# Designing a minibinder against dihydrofolate reductase

The target was dihydrofolate reductase.

Target sequence: MISMIAAFSKGRVIGKDGEMPWHLPADLKHFKNVTSGHPVLMGRKTFESIGRPLPKRQNIVLTRDKDFTSQGIEVIHDFSEVDPLMADEKEFFVIGGATIYEQLMKKAERLYITEIEATFEGDTHFPPISDLEWKVVSSEKGIVDEKNPYPHTFIIYERI

Starting binder sequence: EDEEDDEEEFMRYLRRLRRRYGKNPRVNELVRRIENADSDDYEELIDDLLFELVYIFRAYDDD

Predicted structure:
Amino acid sequence: MISMIAAFSKGRVIGKDGEMPWHLPADLKHFKNVTSGHPVLMGRKTFESIGRPLPKRQNIVLTRDKDFTSQGIEVIHDFSEVDPLMADEKEFFVIGGATIYEQLMKKAERLYITEIEATFEGDTHFPPISDLEWKVVSSEKGIVDEKNPYPHTFIIYERI
Amino acid sequence: EDEEDDEEEFMRYLRRLRRRYGKNPRVNELVRRIENADSDDYEELIDDLLFELVYIFRAYDDD
């Protein structure tokens, strides 16, 4: 089963100049909790930003670079290479970036979305979420406080 | 022995981050928070660092 996890602000903004535009520790905690103990799938540049696999889980990197390899990860060049791994009923999390979300949107069955009710300048966006293809199955408002100053809602979508 | 390896690995990773992101204010603040954390569990500190780095940078992927 393929799930995607992302946070975006008004206009589906996910990034500006290579970084997310907000600081929201509650969403970081949410990201860690949801993905904990599950395989993760990311693009090459996302992996290279940390230079090491995320601990205690399978790390899969999707890239067109046929020569790319790194210790502790599985490299794939087409998403169909994930299908044998999915046979063991694991939930795989696509964790970014924008190009990977765009490529895998049609294969995803669940979206874990943090909607941030604030405006940020951005140059990178999450793909549109059509209500003809996706239904809300969970919605929980996050707590706003001094460390988490932006209103935010944790939403789970399932494919219709 | 595993603890000494963990501390050595932690310090090596921090040096690598400083070389790569030395002018990035957001990463510099993250590194400061991790260095000042009230913990000597270096494996956990590396884990926290990796999660926050990927969280910050997961928006851009051109592959």
């Amino acid at each position: 089963m393929i799930s995607m996890i992302a946070a975006f602000s008004k206009g589906r903004v996910i990034g500006k100049d290579g970084e997310m535009p907000w600081h929201l520790p509650a969403d970081l905690k949410h990201f860690k909790n949801v993905t904990s103990g599950h395989p993760v799938l990311m693009g090459r540049k996302t992996f290279e930003s940390i230079g090491r696999p995320l601990p205690k889980r399978q790390n899969i990197v999707l890239t067109r670079d046929k020569d790319f390899t790194s210790q502790g990860i599985e490299v794939i060049h087409d998403f169909s290479e994930v299908d044998p791994l999915m046979a063991d009923e694991k939930e795989f999390f696509v964790i970014g970036g924008a190009t990977i979300y765009e490529q895998l949107m049609k294969k995803a069955e669940r979206l874990y979305i943090t909607e941030i009710e604030a405006t940020f300048e951005g140059d990178t966006h999450f793909p549109p979420i059509s209500d003809l293809e996706w239904k809300v199955v969970s919605s929980e408002k996050g707590i706003v406080d001094e460390k988490n100053p932006y209103p935010h809602t944790f939403i789970i979508y399932e494919r219709i | 022995e595993d603890e000494e390896d963990d501390e050595e690995e932690f310090m090596r990773y921090l040096r690598r981050l400083r070389r790569r992101y030395g002018k990035n204010p957001r990463v510099n603040e993250l590194v400061r928070r991790i260095e000042n954390a009230d913990s000597d569990d270096y494996e956990e500190l590396i884990d926290d660092l990796l999660f926050e780095l990927v969280y910050i940078f997961r928006a851009y992927d051109d592959d």

All structures and binding outcomes here are computational predictions, and none came from an assay.

## The second helix and the central interface

Trial 1 made R26E+R33Q in the binder's second helix. R26 had formed a salt bridge with target E19 and hydrogen bonds to the backbone of target M20 and W22, while R33 had no lasting contact. Our model estimated that the pair diminished binding. The variant could not be placed reliably, so repulsion between the new glutamate and target E19 was only a plausible explanation.

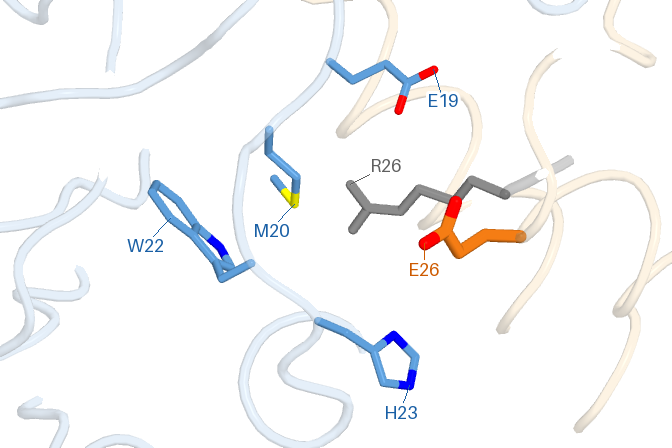
R26E, overlaid on the earlier design's pose near target E19, M20, W22 and H23, with the old side chain gray, the new one orange and target residues blue. In every panel, a dashed line is a polar contact in that particular model; a bond that most other predictions lack is treated as absent in the text.

Trial 2 made F51M+A59P. F51, in the third helix, had rested against target K32, L54, P55 and R57, and A59, in the tail, against target I14, with a backbone hydrogen bond to A98. The pair was expected to strengthen binding and became the parent sequence. M51 reached target F31, K32 and L54, while P59 met target I14, G15, E19 and M20. Flexible methionine may have fitted better, or proline may have steadied the tail.

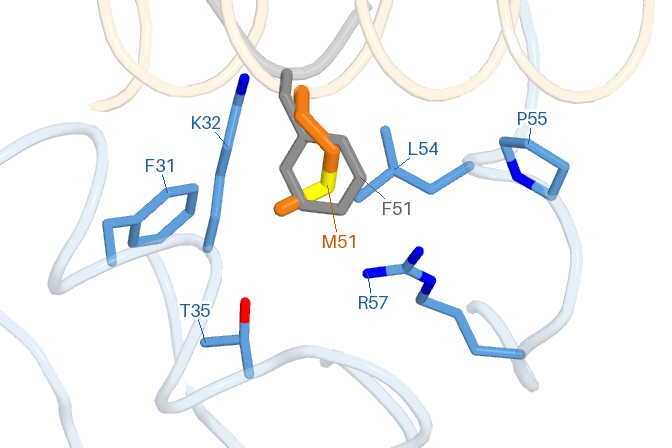
F51M with target F31, K32, L54, P55 and R57.

Trial 3 made R58H+P59L. R58, ending the third helix, had touched target F31 and I95 and hydrogen-bonded to T46 and I95, and P59 had the contacts just described. In this binder, the pair was predicted to reduce binding greatly and was discarded. H58 traded target F31 and I95 for Y101, and L59 lost target E19. A poorly fitting ring or a looser tail could have been responsible.

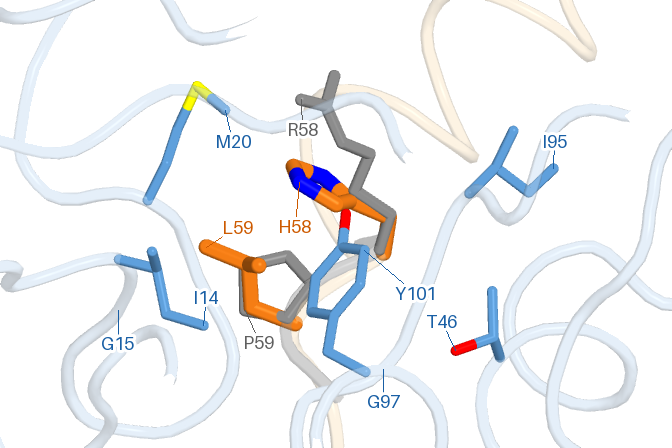
R58H+P59L with target I14, G15, M20, T46, I95 and Y101.

Trial 4 made R16F+R58A. R16, in the first helix, had no persistent contact, whereas R58 lay against target F31 and I95. Our model estimated that the pair boosted binding, and both mutations were kept. F16 covered target I50 and G51, and A58 hydrogen-bonded through its backbone to target T46 and G97. Added hydrophobic contact and removal of a charge from nonpolar surroundings were both plausible causes.

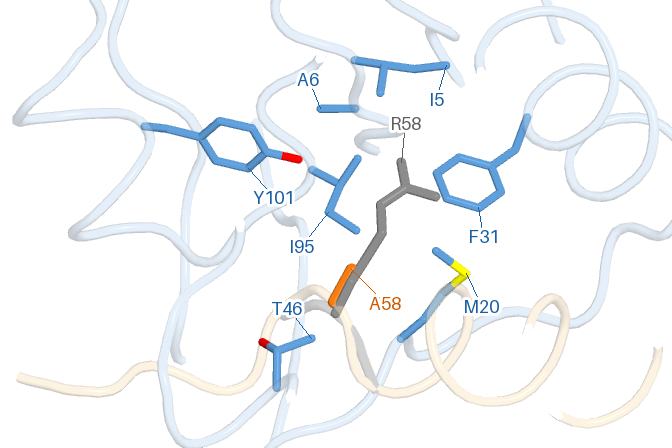
R58A with target M20, F31, T46, I95 and Y101.

## The first helix and the flanking contacts

Trial 5 made Y21H in the first helix, where tyrosine had hydrogen-bonded to the backbone of target S49. The modelling suggested stronger binding, and H21 joined the parent sequence. Histidine kept that bond and also nestled against S49, while binder R20 engaged target E48 and S49. The smaller ring probably let this helix settle more snugly.

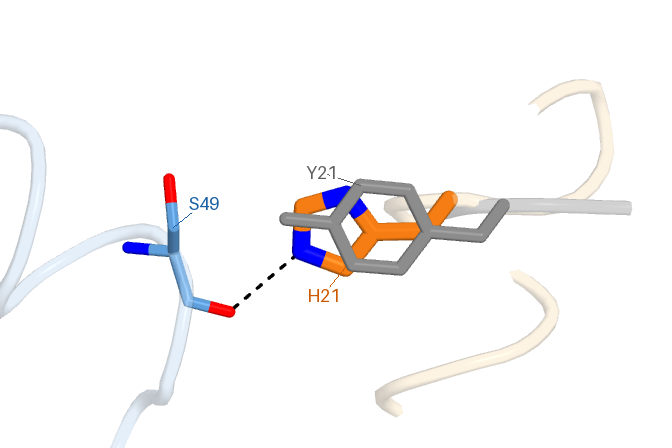
Y21H with target S49.

Trial 6 made A58R+D61K. A58 had touched target I95 and bonded to G97, while D61, in the tail, had touched target G43 and hydrogen-bonded to K45 and T46. Here the pair was predicted to reduce binding and was rejected. R58 reached target I5, F31 and I95, but K61 touched only target T124. Losing the aspartate's hydrogen bonds may have outweighed anything arginine added.

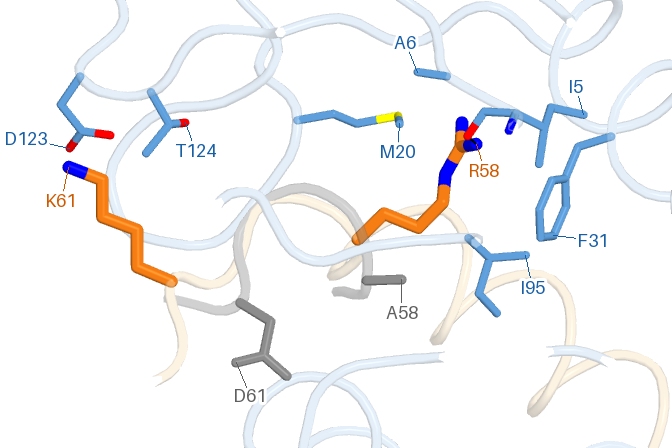
A58R+D61K with target I5, F31, I95 and T124.

Trial 7 made P25R in the second helix, where proline had no stable contact with the target. Our model estimated that binding was essentially unchanged, so the parent sequence stood. Arginine found no partner either, suggesting that this position lay outside the interface.

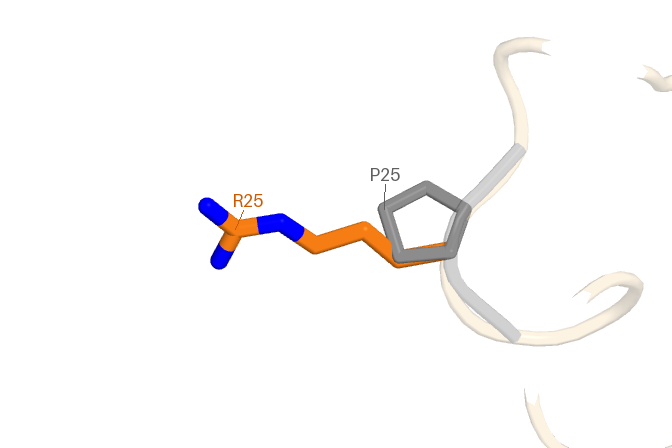
P25R, with no target residue near enough to draw.

Trial 8 made Y13N+M51Q. Y13, in the first helix, had leaned on target R52 and hydrogen-bonded to the backbone of I50, and M51 had contacted target F31, K32, L54 and R57. The pair was expected to weaken binding severely and was dropped. N13 only grazed target R52, and Q51 retained just target K32. New salt bridges appeared elsewhere but apparently could not replace the aromatic and hydrophobic packing.

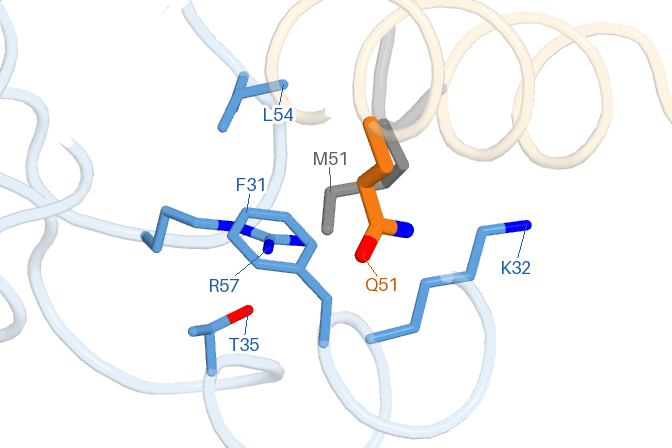
M51Q with target F31, K32, L54 and R57.

## The tail and the third helix

Trial 9 made R26K+Y60V. R26 had hydrogen-bonded to the backbone of target M20 and W22, and Y60, in the tail, had spread across target I14, G15, G18, E19 and M20. In this binder, the pair was predicted to boost binding and became the parent sequence. K26 kept the bond to target W22, and V60 touched only target G18 and E19. Both residues made fewer contacts, so the contacts did not explain the gain.

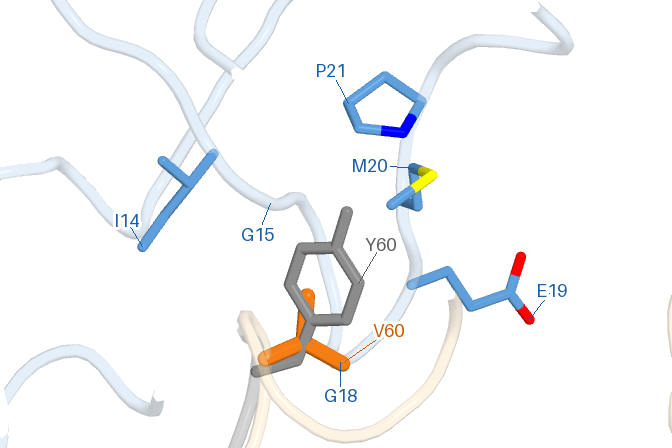
Y60V with target I14, G15, G18, E19 and M20.

Trial 10 made L53A+D61A. L53, in the third helix, had lain against target I50, and D61 had hydrogen-bonded to target K45 and T46. Our model estimated that the pair sharply diminished binding, and it was discarded. A53 scarcely reached target I50, while A61 stayed beside K45 and T46 without bonding to them. Either the hydrophobic loss or the polar one could have mattered.

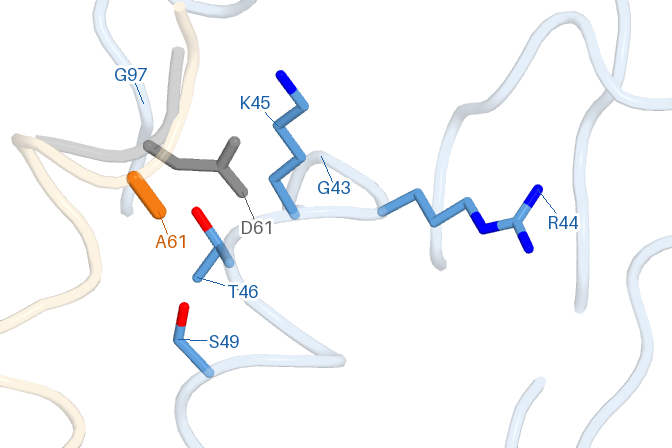
D61A with target G43, K45 and T46.

Trial 11 made G22A+V54A. G22, in a binder loop, had no lasting contact, while V54, in the third helix, touched target F31, I50 and L54. The expectation was that binding stayed about the same, and neither mutation was kept. A22 remained free of the target, and A54 retained only target L54. The valine's extra contacts apparently contributed little.

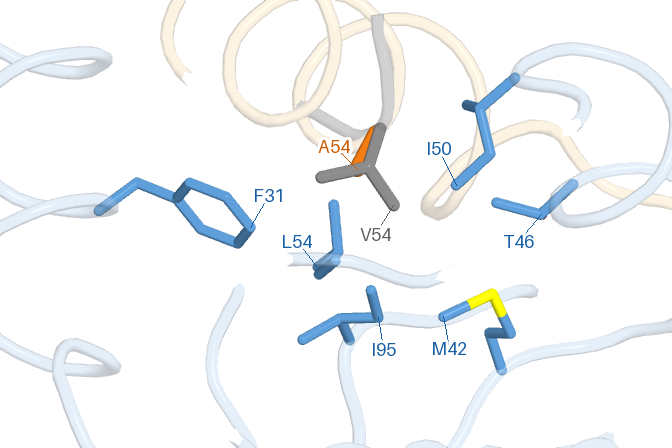
V54A with target F31, I50 and L54.

Trial 12 made D62K in the tail, where aspartate had formed a salt bridge with target K45. Here the mutation was predicted to leave binding largely unaltered and was not adopted. K62 paired with target D123 instead, so one salt bridge probably replaced the other.

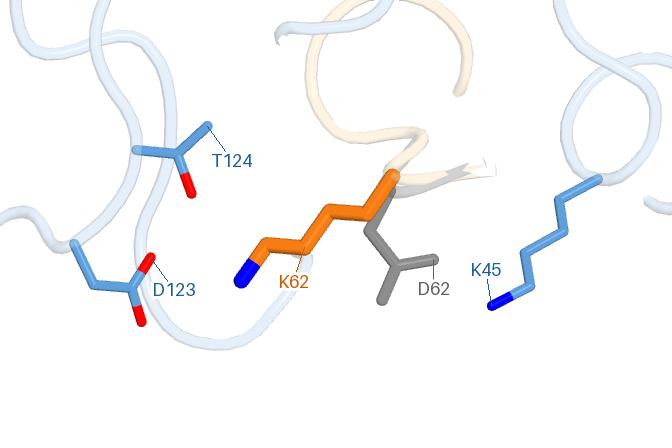
D62K with target K45 and D123.

Trial 13 made D61K alone. The aspartate had sat against target G43 and hydrogen-bonded to the backbone of K45 and to both the backbone and side chain of T46. Our model estimated that the mutation diminished binding, and it was rejected. K61 touched only target T124, and binder A58 lost its contacts with target T46, I95 and G97. A carboxylate can accept hydrogen bonds from backbone amides, which lysine's side chain cannot, so D61 probably anchored the tail. This mutation might therefore have accounted for the result of trial 6.

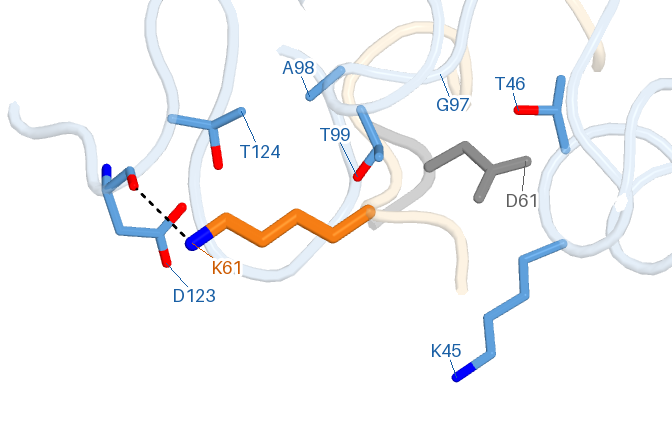
D61K with target K45, T46, G97 and T124.

Trial 14 made H21Y+A58K. H21 had touched and hydrogen-bonded to target S49, and A58 had contacted target T46, I95 and G97. The modelling suggested weaker binding, so the parent sequence stood. K58 extended among target M20, F31 and I95 and hydrogen-bonded to I5, I95 and Y101. Y21 kept its bond, but binder R20 lost target E48 and S49. Burying a charge may have been costly, although undoing the favorable mutation of trial 5 could have been enough.

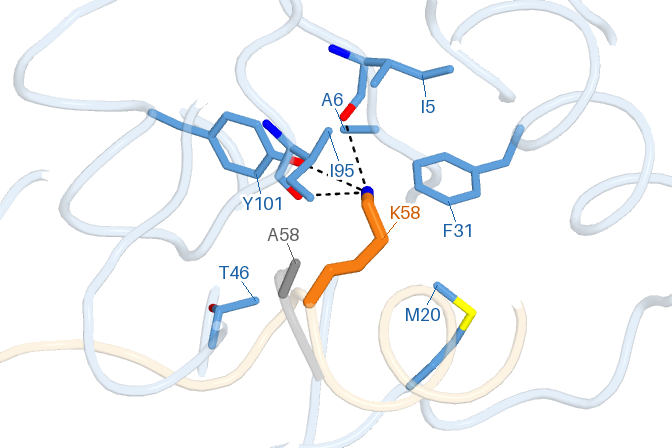
A58K with target I5, M20, F31, I95 and Y101.

Trial 15 made I46L+D61A. Binder I46, in the third helix, had touched target R52, and D61 had bonded to target K45 and T46. In this binder, the pair was predicted to reduce binding and was dropped. L46 hardly met target R52, and A61 only brushed target K45 and A98. The missing carboxylate was a likely cause, though the leucine may have contributed.

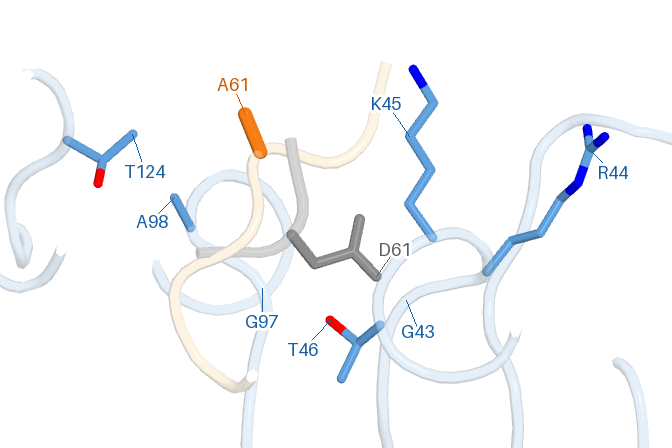
D61A with target G43, K45, T46 and A98.

Trial 16 made E29R+D61A. E29, in the second helix, had no persistent contact, unlike D61 with its bonds to target K45 and T46. Our model estimated that the pair greatly diminished binding, and it was discarded. R29 found no partner, and A61 merely skimmed target K45, A98 and T99. The lost anchor was again suspect, but the contacts did not explain why the drop exceeded that in trial 15.

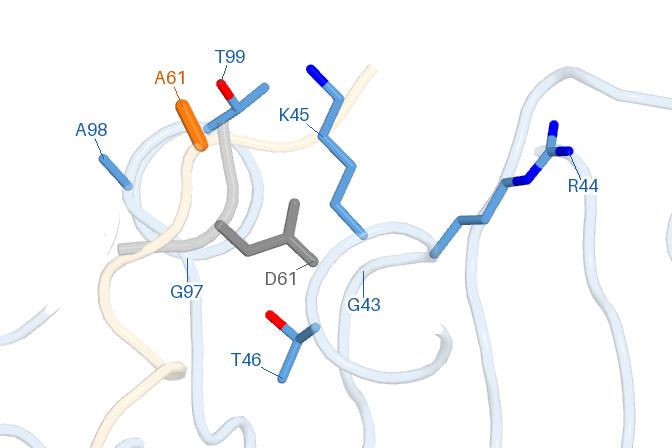
D61A with target K45, T46, A98 and T99.

Trial 17 made F57R+D61E. F57, in the third helix, had rested on target S49, and D61 had bonded to target K45 and T46. The pair was expected to weaken binding severely and was rejected. R57 hydrogen-bonded to the backbone of target G18, while E61 made only glancing contact with target K45 and A98. Glutamate kept the charge but may have been too long for the site, and losing the phenyl ring could have added to the cost.

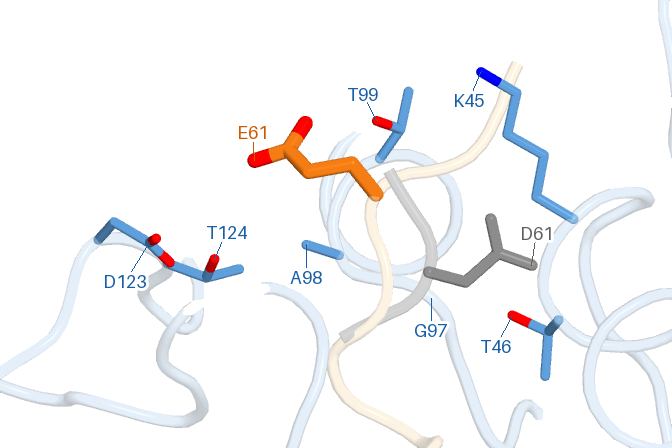
D61E with target K45, T46 and A98.

Trial 18 made F57L+D62K. F57 had touched target S49, and D62 had paired with target K45. Here the pair was predicted to reduce binding and was not kept. L57 still touched target S49 and K62 bonded through its backbone to target K45, but binder D61 lost its hydrogen bonds to the target backbone. Because D62K alone had been tolerated, the leucine or the combination was probably responsible.

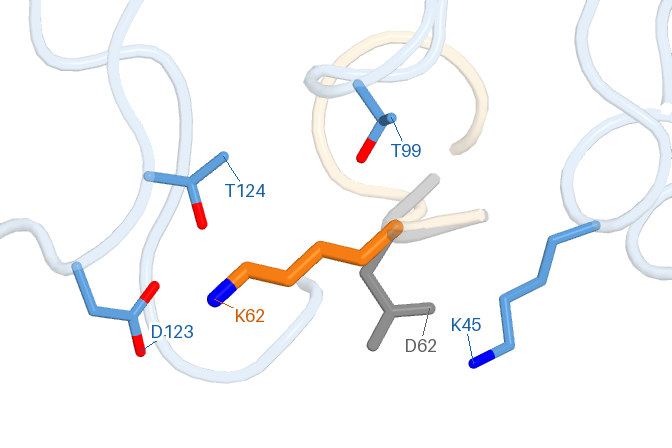
D62K with target K45, T99 and D123.

Trial 19 made P25R+V54A. P25 had no stable contact, while V54 touched target F31, I50 and L54. Our model estimated that binding barely changed, and the parent sequence stood. R25 stayed free of the target and A54 kept only target L54, again suggesting that valine's bulk was dispensable.

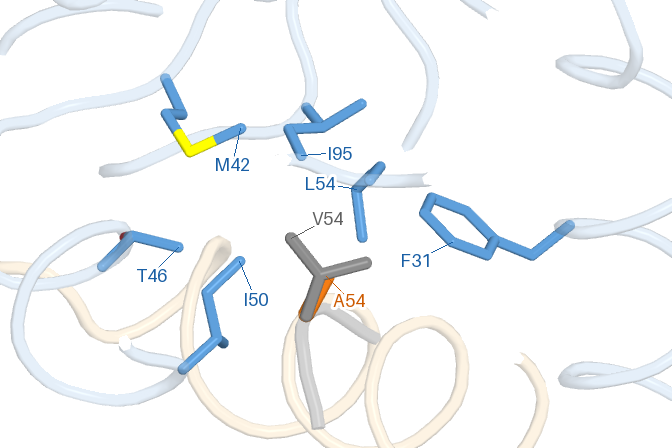
V54A with target F31, I50 and L54.

## What the target wants from a binder

The best design came from trial 9 and carried R16F+Y21H+R26K+F51M+R58A+A59P+Y60V. It was predicted to bind far better than the starting binder, with a confidently modelled interface.

Final binder sequence: EDEEDDEEEFMRYLRFLRRRHGKNPKVNELVRRIENADSDDYEELIDDLLMELVYIFAPVDDD

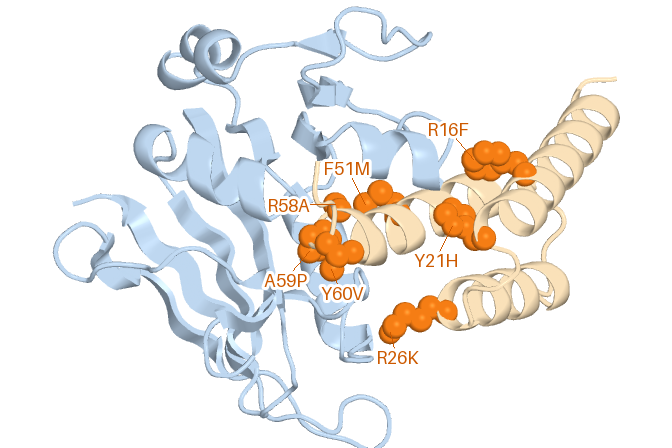
The final complex, with the target pale blue, the binder pale orange and side chains that differ from the start shown as orange spheres.

The predictions favored a short, acidic side chain at binder position 61, where aspartate hydrogen-bonded to target K45 and T46. They also favored histidine over tyrosine at position 21, beside target S49. Both preferences were supported by single mutations.

Paired mutations suggested hydrophobic cover for target F31, I50 and L54, supplied by binder F16, M51 and L53, with Y13 against target R52 and F57 against target S49. The best design also combined a small residue at 58, proline at 59, valine at 60 and a positive charge at 26, though none was tested alone. Binder Y55, which lay among target M20, L28 and F31 and hydrogen-bonded to D27, was never varied. Binder positions 22, 25, 54 and 62 tolerated the substitutions tried, without any predicted gain.

The predictions argued most consistently against replacing binder D61, even with glutamate. More tentatively, they argued against polar replacements for Y13 and M51, shortening L53, replacing F57, an acidic residue at 26 and bulky side chains at 58.